# Side-chain requirements at a nanobody interface with a DUF2442 protein

A surface that mixes exposed nonpolar groups with charged side chains poses a double problem: a binder must cover the former without stripping water from the latter and leaving them unpaired. The site examined here, on a bacterial DUF2442 domain-containing protein, presented this mixture across loops, strands and a short helical stretch.

The target sequence was: MHHPIHHVQAVEIVGPYTLRVQFEDRTEQVINFRPVLAGELLGPLRNEEIFNQVRIDPEVRTLVWPNGADFDPATLHDWPAHQAALVRRAREWERVSA

The starting nanobody was: QVQLQESGGGLVQAGGSLRLSCAASGSTFSPTATGWYRQAPGKEREFVAAIISPKHYFYRDSVKGRFTISRDNAKNTVYLQMNSLKPEDTAVYYCAAGYHISDEYRTYWGQGTQVTVSS

The two are predicted to dock like this:
Amino acid sequence: MHHPIHHVQAVEIVGPYTLRVQFEDRTEQVINFRPVLAGELLGPLRNEEIFNQVRIDPEVRTLVWPNGADFDPATLHDWPAHQAALVRRAREWERVSA
Amino acid sequence: QVQLQESGGGLVQAGGSLRLSCAASGSTFSPTATGWYRQAPGKEREFVAAIISPKHYFYRDSVKGRFTISRDNAKNTVYLQMNSLKPEDTAVYYCAAGYHISDEYRTYWGQGTQVTVSS
């Protein structure tokens, strides 16, 4: 074992703004993205039609959306460790933009 | 200041074709993503197609197989080829592009071009 490499292998929409993300290491995360969707890059994904266009970028092996939004695959893989900070960032963005 | 100019809209009979163009000016940077959106009267704006350079193409399901988005980097222009047009494709079509400029992400919109598909 050397340095961990996290690649997204599969993605499935399992509910509103909610994806089952499977990684090459055979782990998975079920993530509700809605609380983090704020700001110029991520806010447009609040449109569910756009959110549901998610796919896997075959070169970088992570999730990508039509407006160019993506996530670091390590962030997706370790979502529980990142979720609170991402939600806080989204709330801060909404407060200052309102 | 980035400016986007759409062209190529018009009136066409059902089953016909149109090619929309979106020419970008005012920046030496390439956009992160460029896309087409449309809005019919009394409806919300909806996604149509997008390209993330160099290789990612996105389409709403109702236009997949009929519309093709492409980019000419030398002309800094994105195209939407619309084939097999239907009356329900009637809308104002908007080009939108996102850029990373001076550590900020900004989305710019064109003024829109009318597409009308008659029976």

Residues were numbered sequentially along each chain, without an antibody numbering scheme, and those not marked as the target's belong to the nanobody. Nothing was measured: the structures were predictions, and every binding outcome was inferred from them. Each round made one mutation in the working design, the best variant up to that point.

## The CDR3 tyrosine and the CDR2 strand

The first round made Y105F in CDR3, where the tyrosine lay against target E40 and L41 and hydrogen-bonded to the backbone of target N67. Predicted affinity was essentially unchanged, and the tyrosine was kept. Phenylalanine preserved the packing without the hydrogen bond, which suggested that the hydroxyl contributed little.

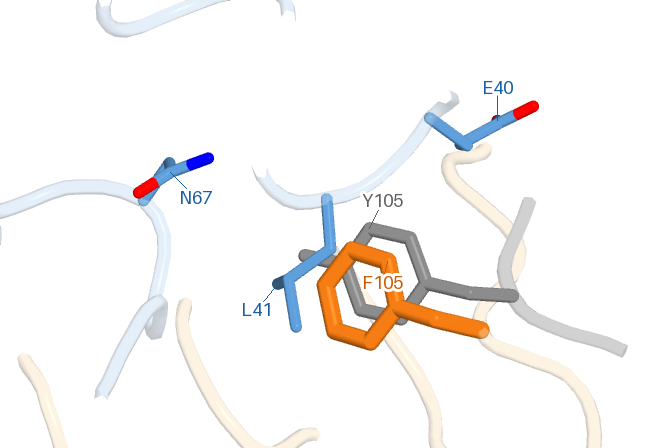
Y105F is shown with the old side chain in gray, the new one in orange, and target E40, L41 and N67 in blue. Here and below, any dashes link polar atoms that lie close in one sampled model; a bond that most other predictions lack is treated as absent in the text.

Y57T altered a CDR2 residue that made a backbone hydrogen bond to target R55. Predicted binding was stronger, and the variant became the working design. Threonine kept that bond, while neighboring H56 lost its packing against target D57. These contacts did not explain the gain.

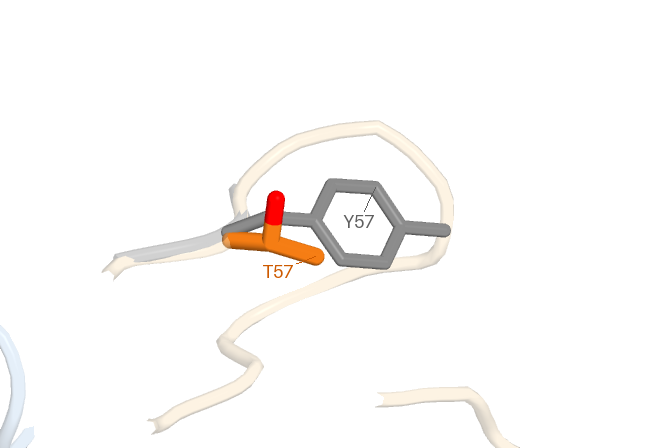
Y57T is shown with no target residue near enough to draw.

Farther along CDR2, Y59Q replaced a tyrosine joined to target Q53 by a backbone hydrogen bond. The variant was inferior by the score and was set aside. Glutamine only grazed target Q53, so the aromatic side chain may have helped hold the main chain in position for bonding.

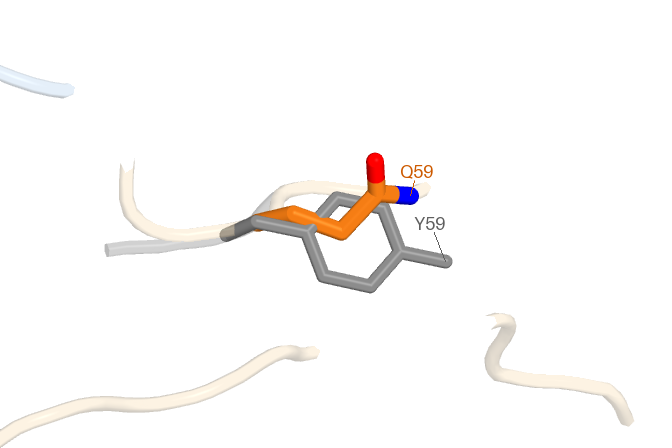
Y59Q appears without target residues, none being within drawing range.

F58Y added a hydroxyl to the CDR2 ring that rested on target R55, W65 and P66. Predicted affinity was far lower, and phenylalanine stayed. The variant could not be placed reliably on the target, leaving its contacts unknown. A snug, largely nonpolar site might have offered the hydroxyl neither room nor a partner.

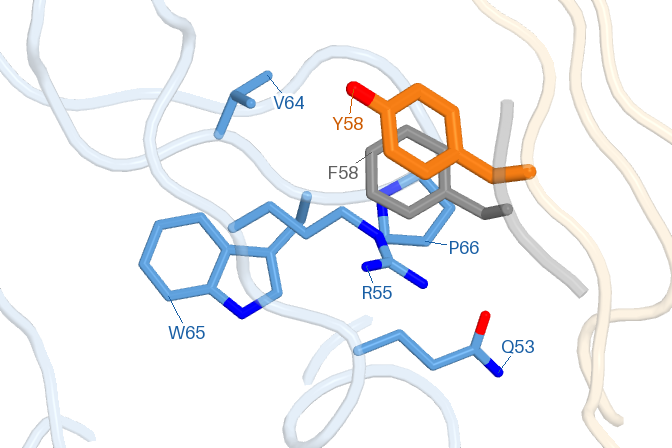
F58Y is drawn with target Q53, R55, V64, W65 and P66.

The next round, T57L, exchanged the threonine that now made the backbone bond to target R55. Predicted binding was about the same, so T57 remained. Leucine made the same bond, and H56 regained its packing on target D57. Such tolerance was consistent with a main-chain contact, which chemically different residues can supply.

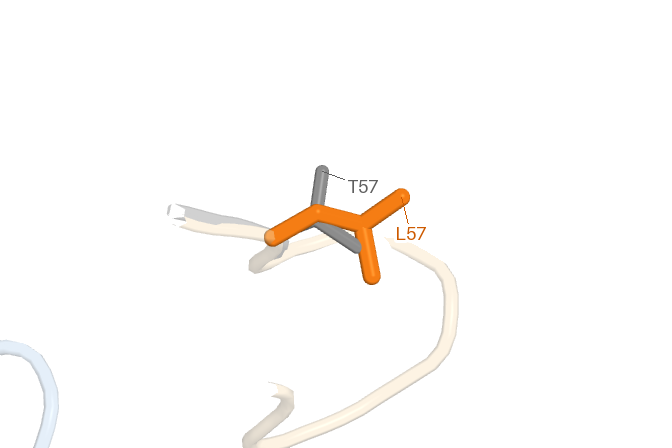
T57L is shown with no target residue close enough to include.

## The binding loops and the patch around target P66

S102D placed a carboxylate at a CDR3 position that had no persistent contact with the target. The two designs were comparable by the score, and serine was retained. Aspartate likewise found no steady partner, probably because this position lay outside the interface. Framework E46 was no longer near the like-charged target E49, but this brought no evident benefit.

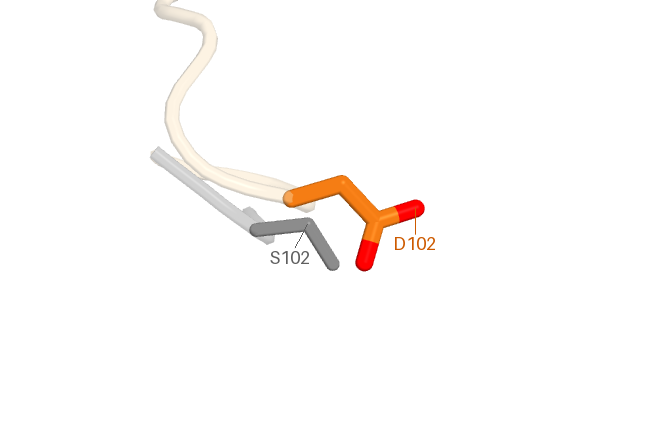
S102D appears with no target residue in drawing range.

With F58M, a flexible thioether replaced the ring lying against target R55, W65 and P66. Predicted binding was much weaker, and the mutation was dropped. No dependable model of the complex emerged. Since methionine is also nonpolar, hydrophobicity alone seemed insufficient here without the flat, rigid shape of a phenyl group.

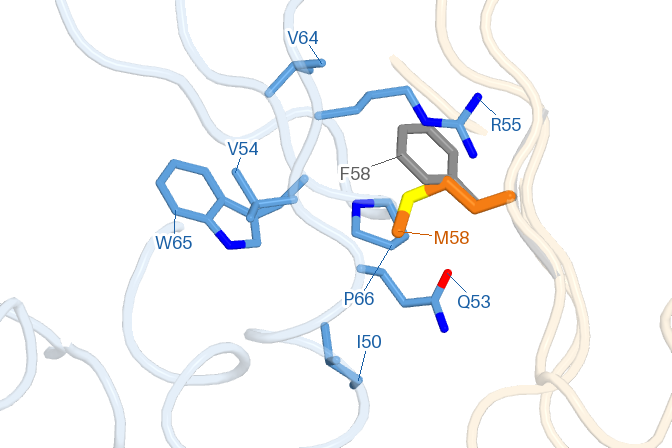
F58M is laid onto the earlier design's pose, among target residues including Q53, R55, W65 and P66.

P54S changed a CDR2 proline that made no lasting contact with the target. Predicted affinity was higher, and serine entered the working design. It formed a hydrogen bond to target D57, against which H56 also packed again. In addition, F58 gained contact with target Q53, and E46 was no longer close to target E49. A small hydroxyl donor suits a carboxylate, making the new bond a plausible cause, although release of proline's backbone constraint may also have helped.

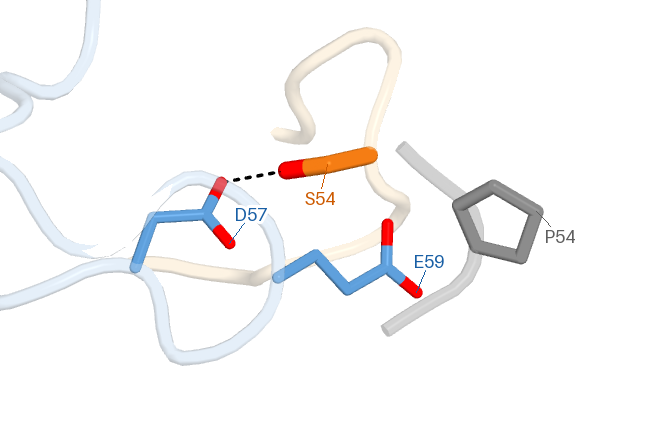
P54S is shown beside target D57 and E59, with the old binder laid onto the new pose.

In CDR3, Y105S shortened the residue that covered target E40 and L41 and bonded to the backbone of target N67. This variant was greatly inferior by the score and was not carried forward. Its position on the target was uncertain. Given that phenylalanine had been tolerated, loss of the ring's packing surface was the likely cause.

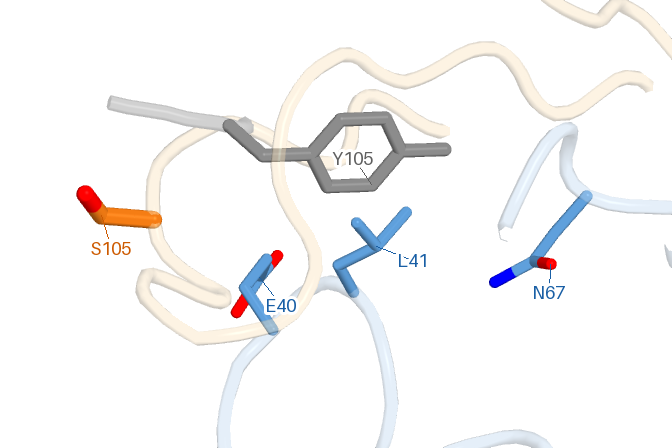
Y105S is superimposed on the earlier design's pose, with target E40, L41 and N67.

F58I put a branched aliphatic residue in place of the ring, which by then touched target Q53, R55, V64, W65 and P66. The result was a far lower predicted affinity, and F58 was kept. Modelling gave no trustworthy arrangement of the two chains. Isoleucine carries its bulk near the backbone and probably could not span the same surface.

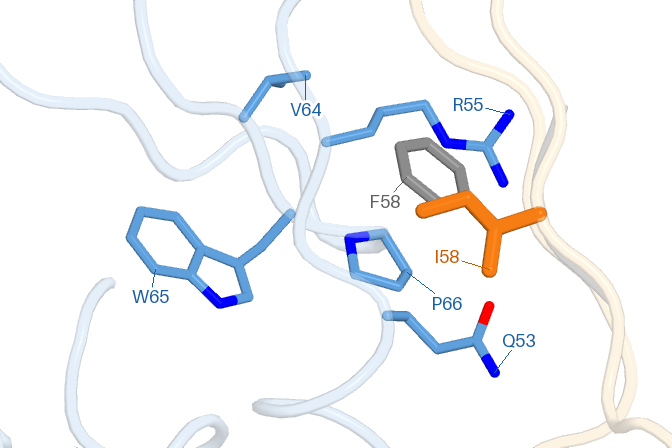
F58I is laid onto the earlier design's pose, beside target Q53, R55, V64, W65 and P66.

## The face formed by CDR1 and CDR2

T32V swapped a hydroxyl for a methyl group in a CDR1 residue that sat against target G68. The variant was superior by the score, and V32 joined T57 and S54 in the working design. Valine made only glancing contact with target N67 and G68, so added packing did not account for the result. A lower cost of shedding water was one possibility.

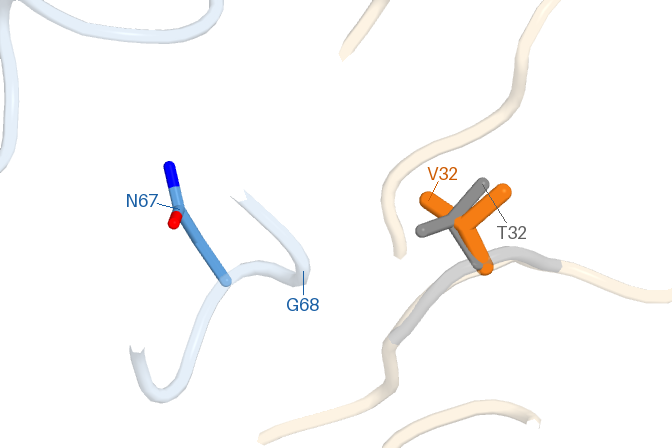
T32V is shown next to target N67 and G68.

S54R introduced a long, cationic side chain where serine hydrogen-bonded to target D57. Predicted binding was weaker, and serine stayed. Despite the nearby carboxylate, arginine formed no stable contact with the target, just as proline had formed none. A donor of suitable length apparently mattered more than complementary charge.

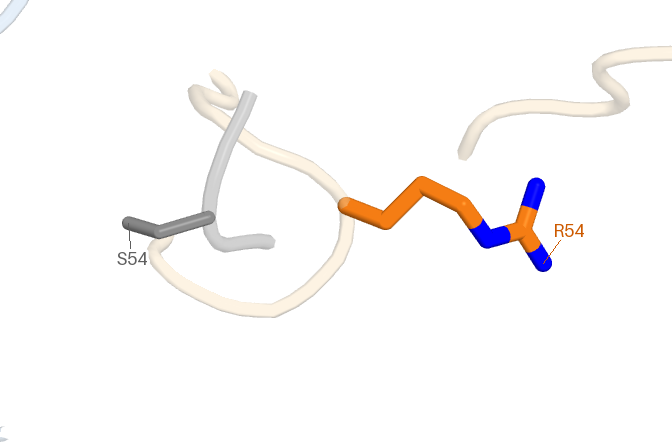
S54R is shown with the old binder laid onto the new pose and no target residue near enough to draw.

The following round made F58D, at the ring contacting target Q53, R55, V64, W65 and P66. Predicted affinity was much lower, leaving the working design unchanged. No binding mode could be assigned with confidence. Aspartate presumably gave up the broad packing surface and brought charge into a largely nonpolar patch, costs that nearby target R55 did not appear to offset.

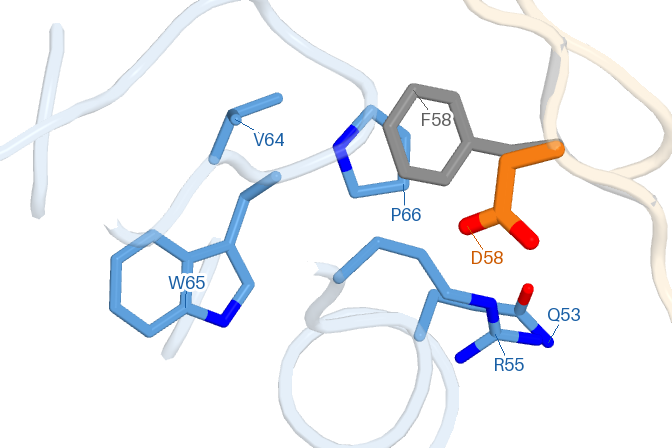
F58D is superimposed on the earlier design's pose, with target Q53, R55, V64, W65 and P66.

I52T made a CDR2 side chain smaller and more polar at its contact with target V64. By the score the variant was far inferior, and isoleucine was retained. Threonine merely brushed target V64 and W65, and T107 in CDR3 lost a hydrogen bond to target E40. The nonpolar bulk of isoleucine may therefore have both filled local space and helped seat the wider interface.

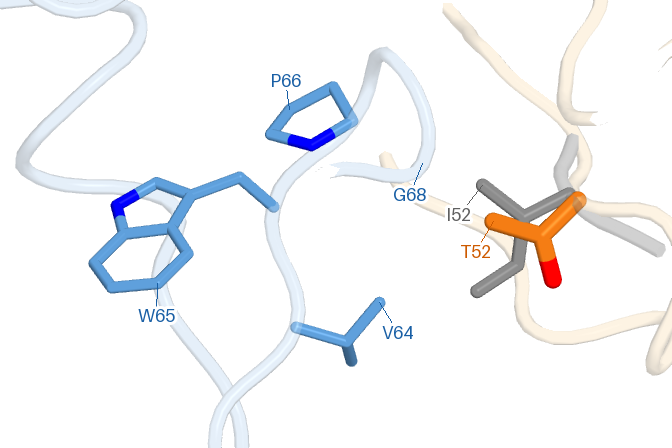
I52T is drawn with target V64, W65, P66 and G68.

In CDR1, A33N enlarged an alanine that nestled against target N67. Predicted binding was far weaker, so alanine remained. Asparagine still packed on target N67 and added a hydrogen bond to its backbone, but T107 lost its hydrogen bonding to target E40, including the backbone bond. The larger residue may have shifted the nanobody, gaining a local bond at the expense of the CDR3 contact.

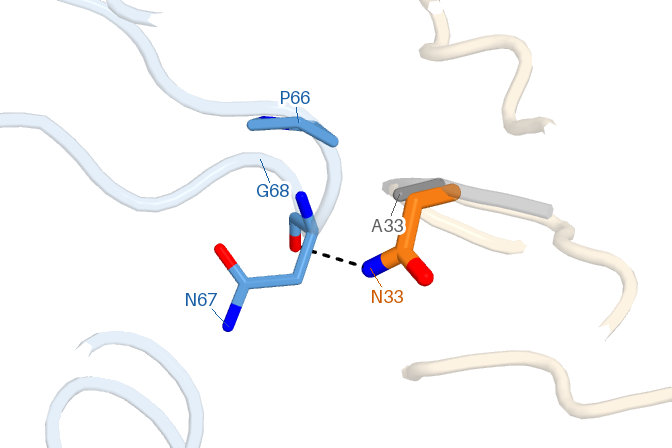
A33N is shown alongside target P66, N67 and G68.

## CDR3 against target E40 and L41

Y105K substituted lysine for the tyrosine that lay on target E40 and L41 and bonded to the backbone of target N67. The variant had a much lower predicted affinity and was discarded. Its placement was too uncertain to reveal any salt bridge with target E40. Together with the phenylalanine and serine variants, this pointed to a need for ring packing that a flexible, charged chain could not meet.

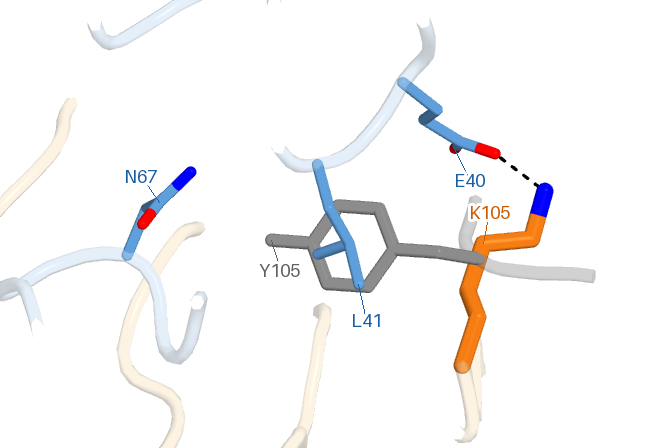
Y105K is laid onto the earlier design's pose, near target E40, L41 and N67.

T107S removed a methyl group from a residue that hydrogen-bonded to target E40 through both backbone and side chain. Predicted affinity hardly moved, and threonine was kept. Serine preserved this bonding, while the packing of H56 shifted from target D57 and P58 to target R55. The hydroxyl and main chain thus seemed sufficient for the contact.

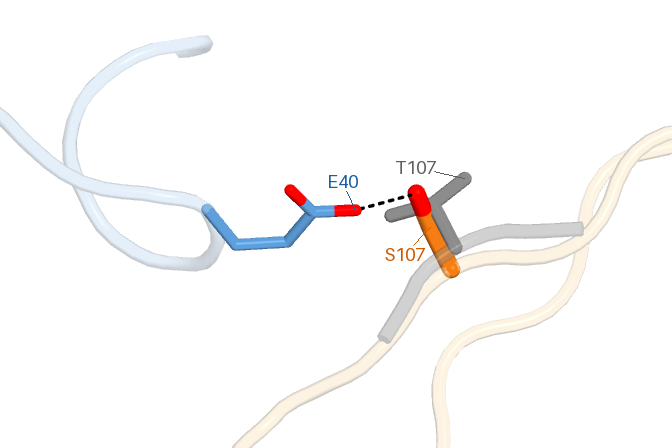
T107S is shown with target E40.

## The interface as a whole

The best design of the series carried T32V, P54S and Y57T. Its predicted binding was far stronger than that of the starting nanobody, and its interface was modelled with confidence.

Its sequence was: QVQLQESGGGLVQAGGSLRLSCAASGSTFSPVATGWYRQAPGKEREFVAAIISSKHTFYRDSVKGRFTISRDNAKNTVYLQMNSLKPEDTAVYYCAAGYHISDEYRTYWGQGTQVTVSS

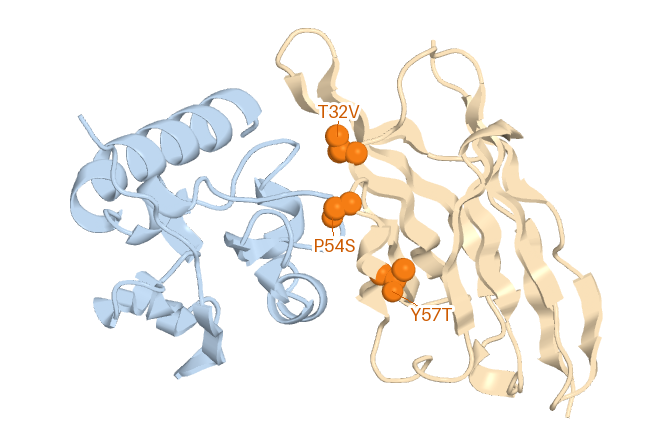
The whole final complex is shown with the target in pale blue, the nanobody in pale orange, and side chains that differ from the start as orange spheres.

The predictions favored an interface built on closely fitted nonpolar side chains. Position 58 called for phenylalanine, spread over target Q53, R55 and V64 to P66, and even tyrosine was a poor substitute. Position 105 called for an aromatic ring against target E40 and L41, with the hydroxyl optional. Isoleucine was preferred at position 52, against target V64, and the small alanine at position 33, against target N67. In the final model F47 and A50 also contacted target P66, and R60 formed a salt bridge with target E49, although none of these was varied.

Around this core, the predictions favored short hydroxyl-bearing residues facing the target's carboxylates: serine at position 54 for target D57, and threonine or serine at position 107 for target E40. They also preferred valine at position 32 and tyrosine at position 59, while position 57 did better with threonine than tyrosine and about equally well with leucine. They argued against replacing the key rings with nonaromatic residues, adding polar groups at positions 52 and 58, enlarging position 33 for the sake of a hydrogen bond, and introducing a charge merely because an opposite one lay nearby.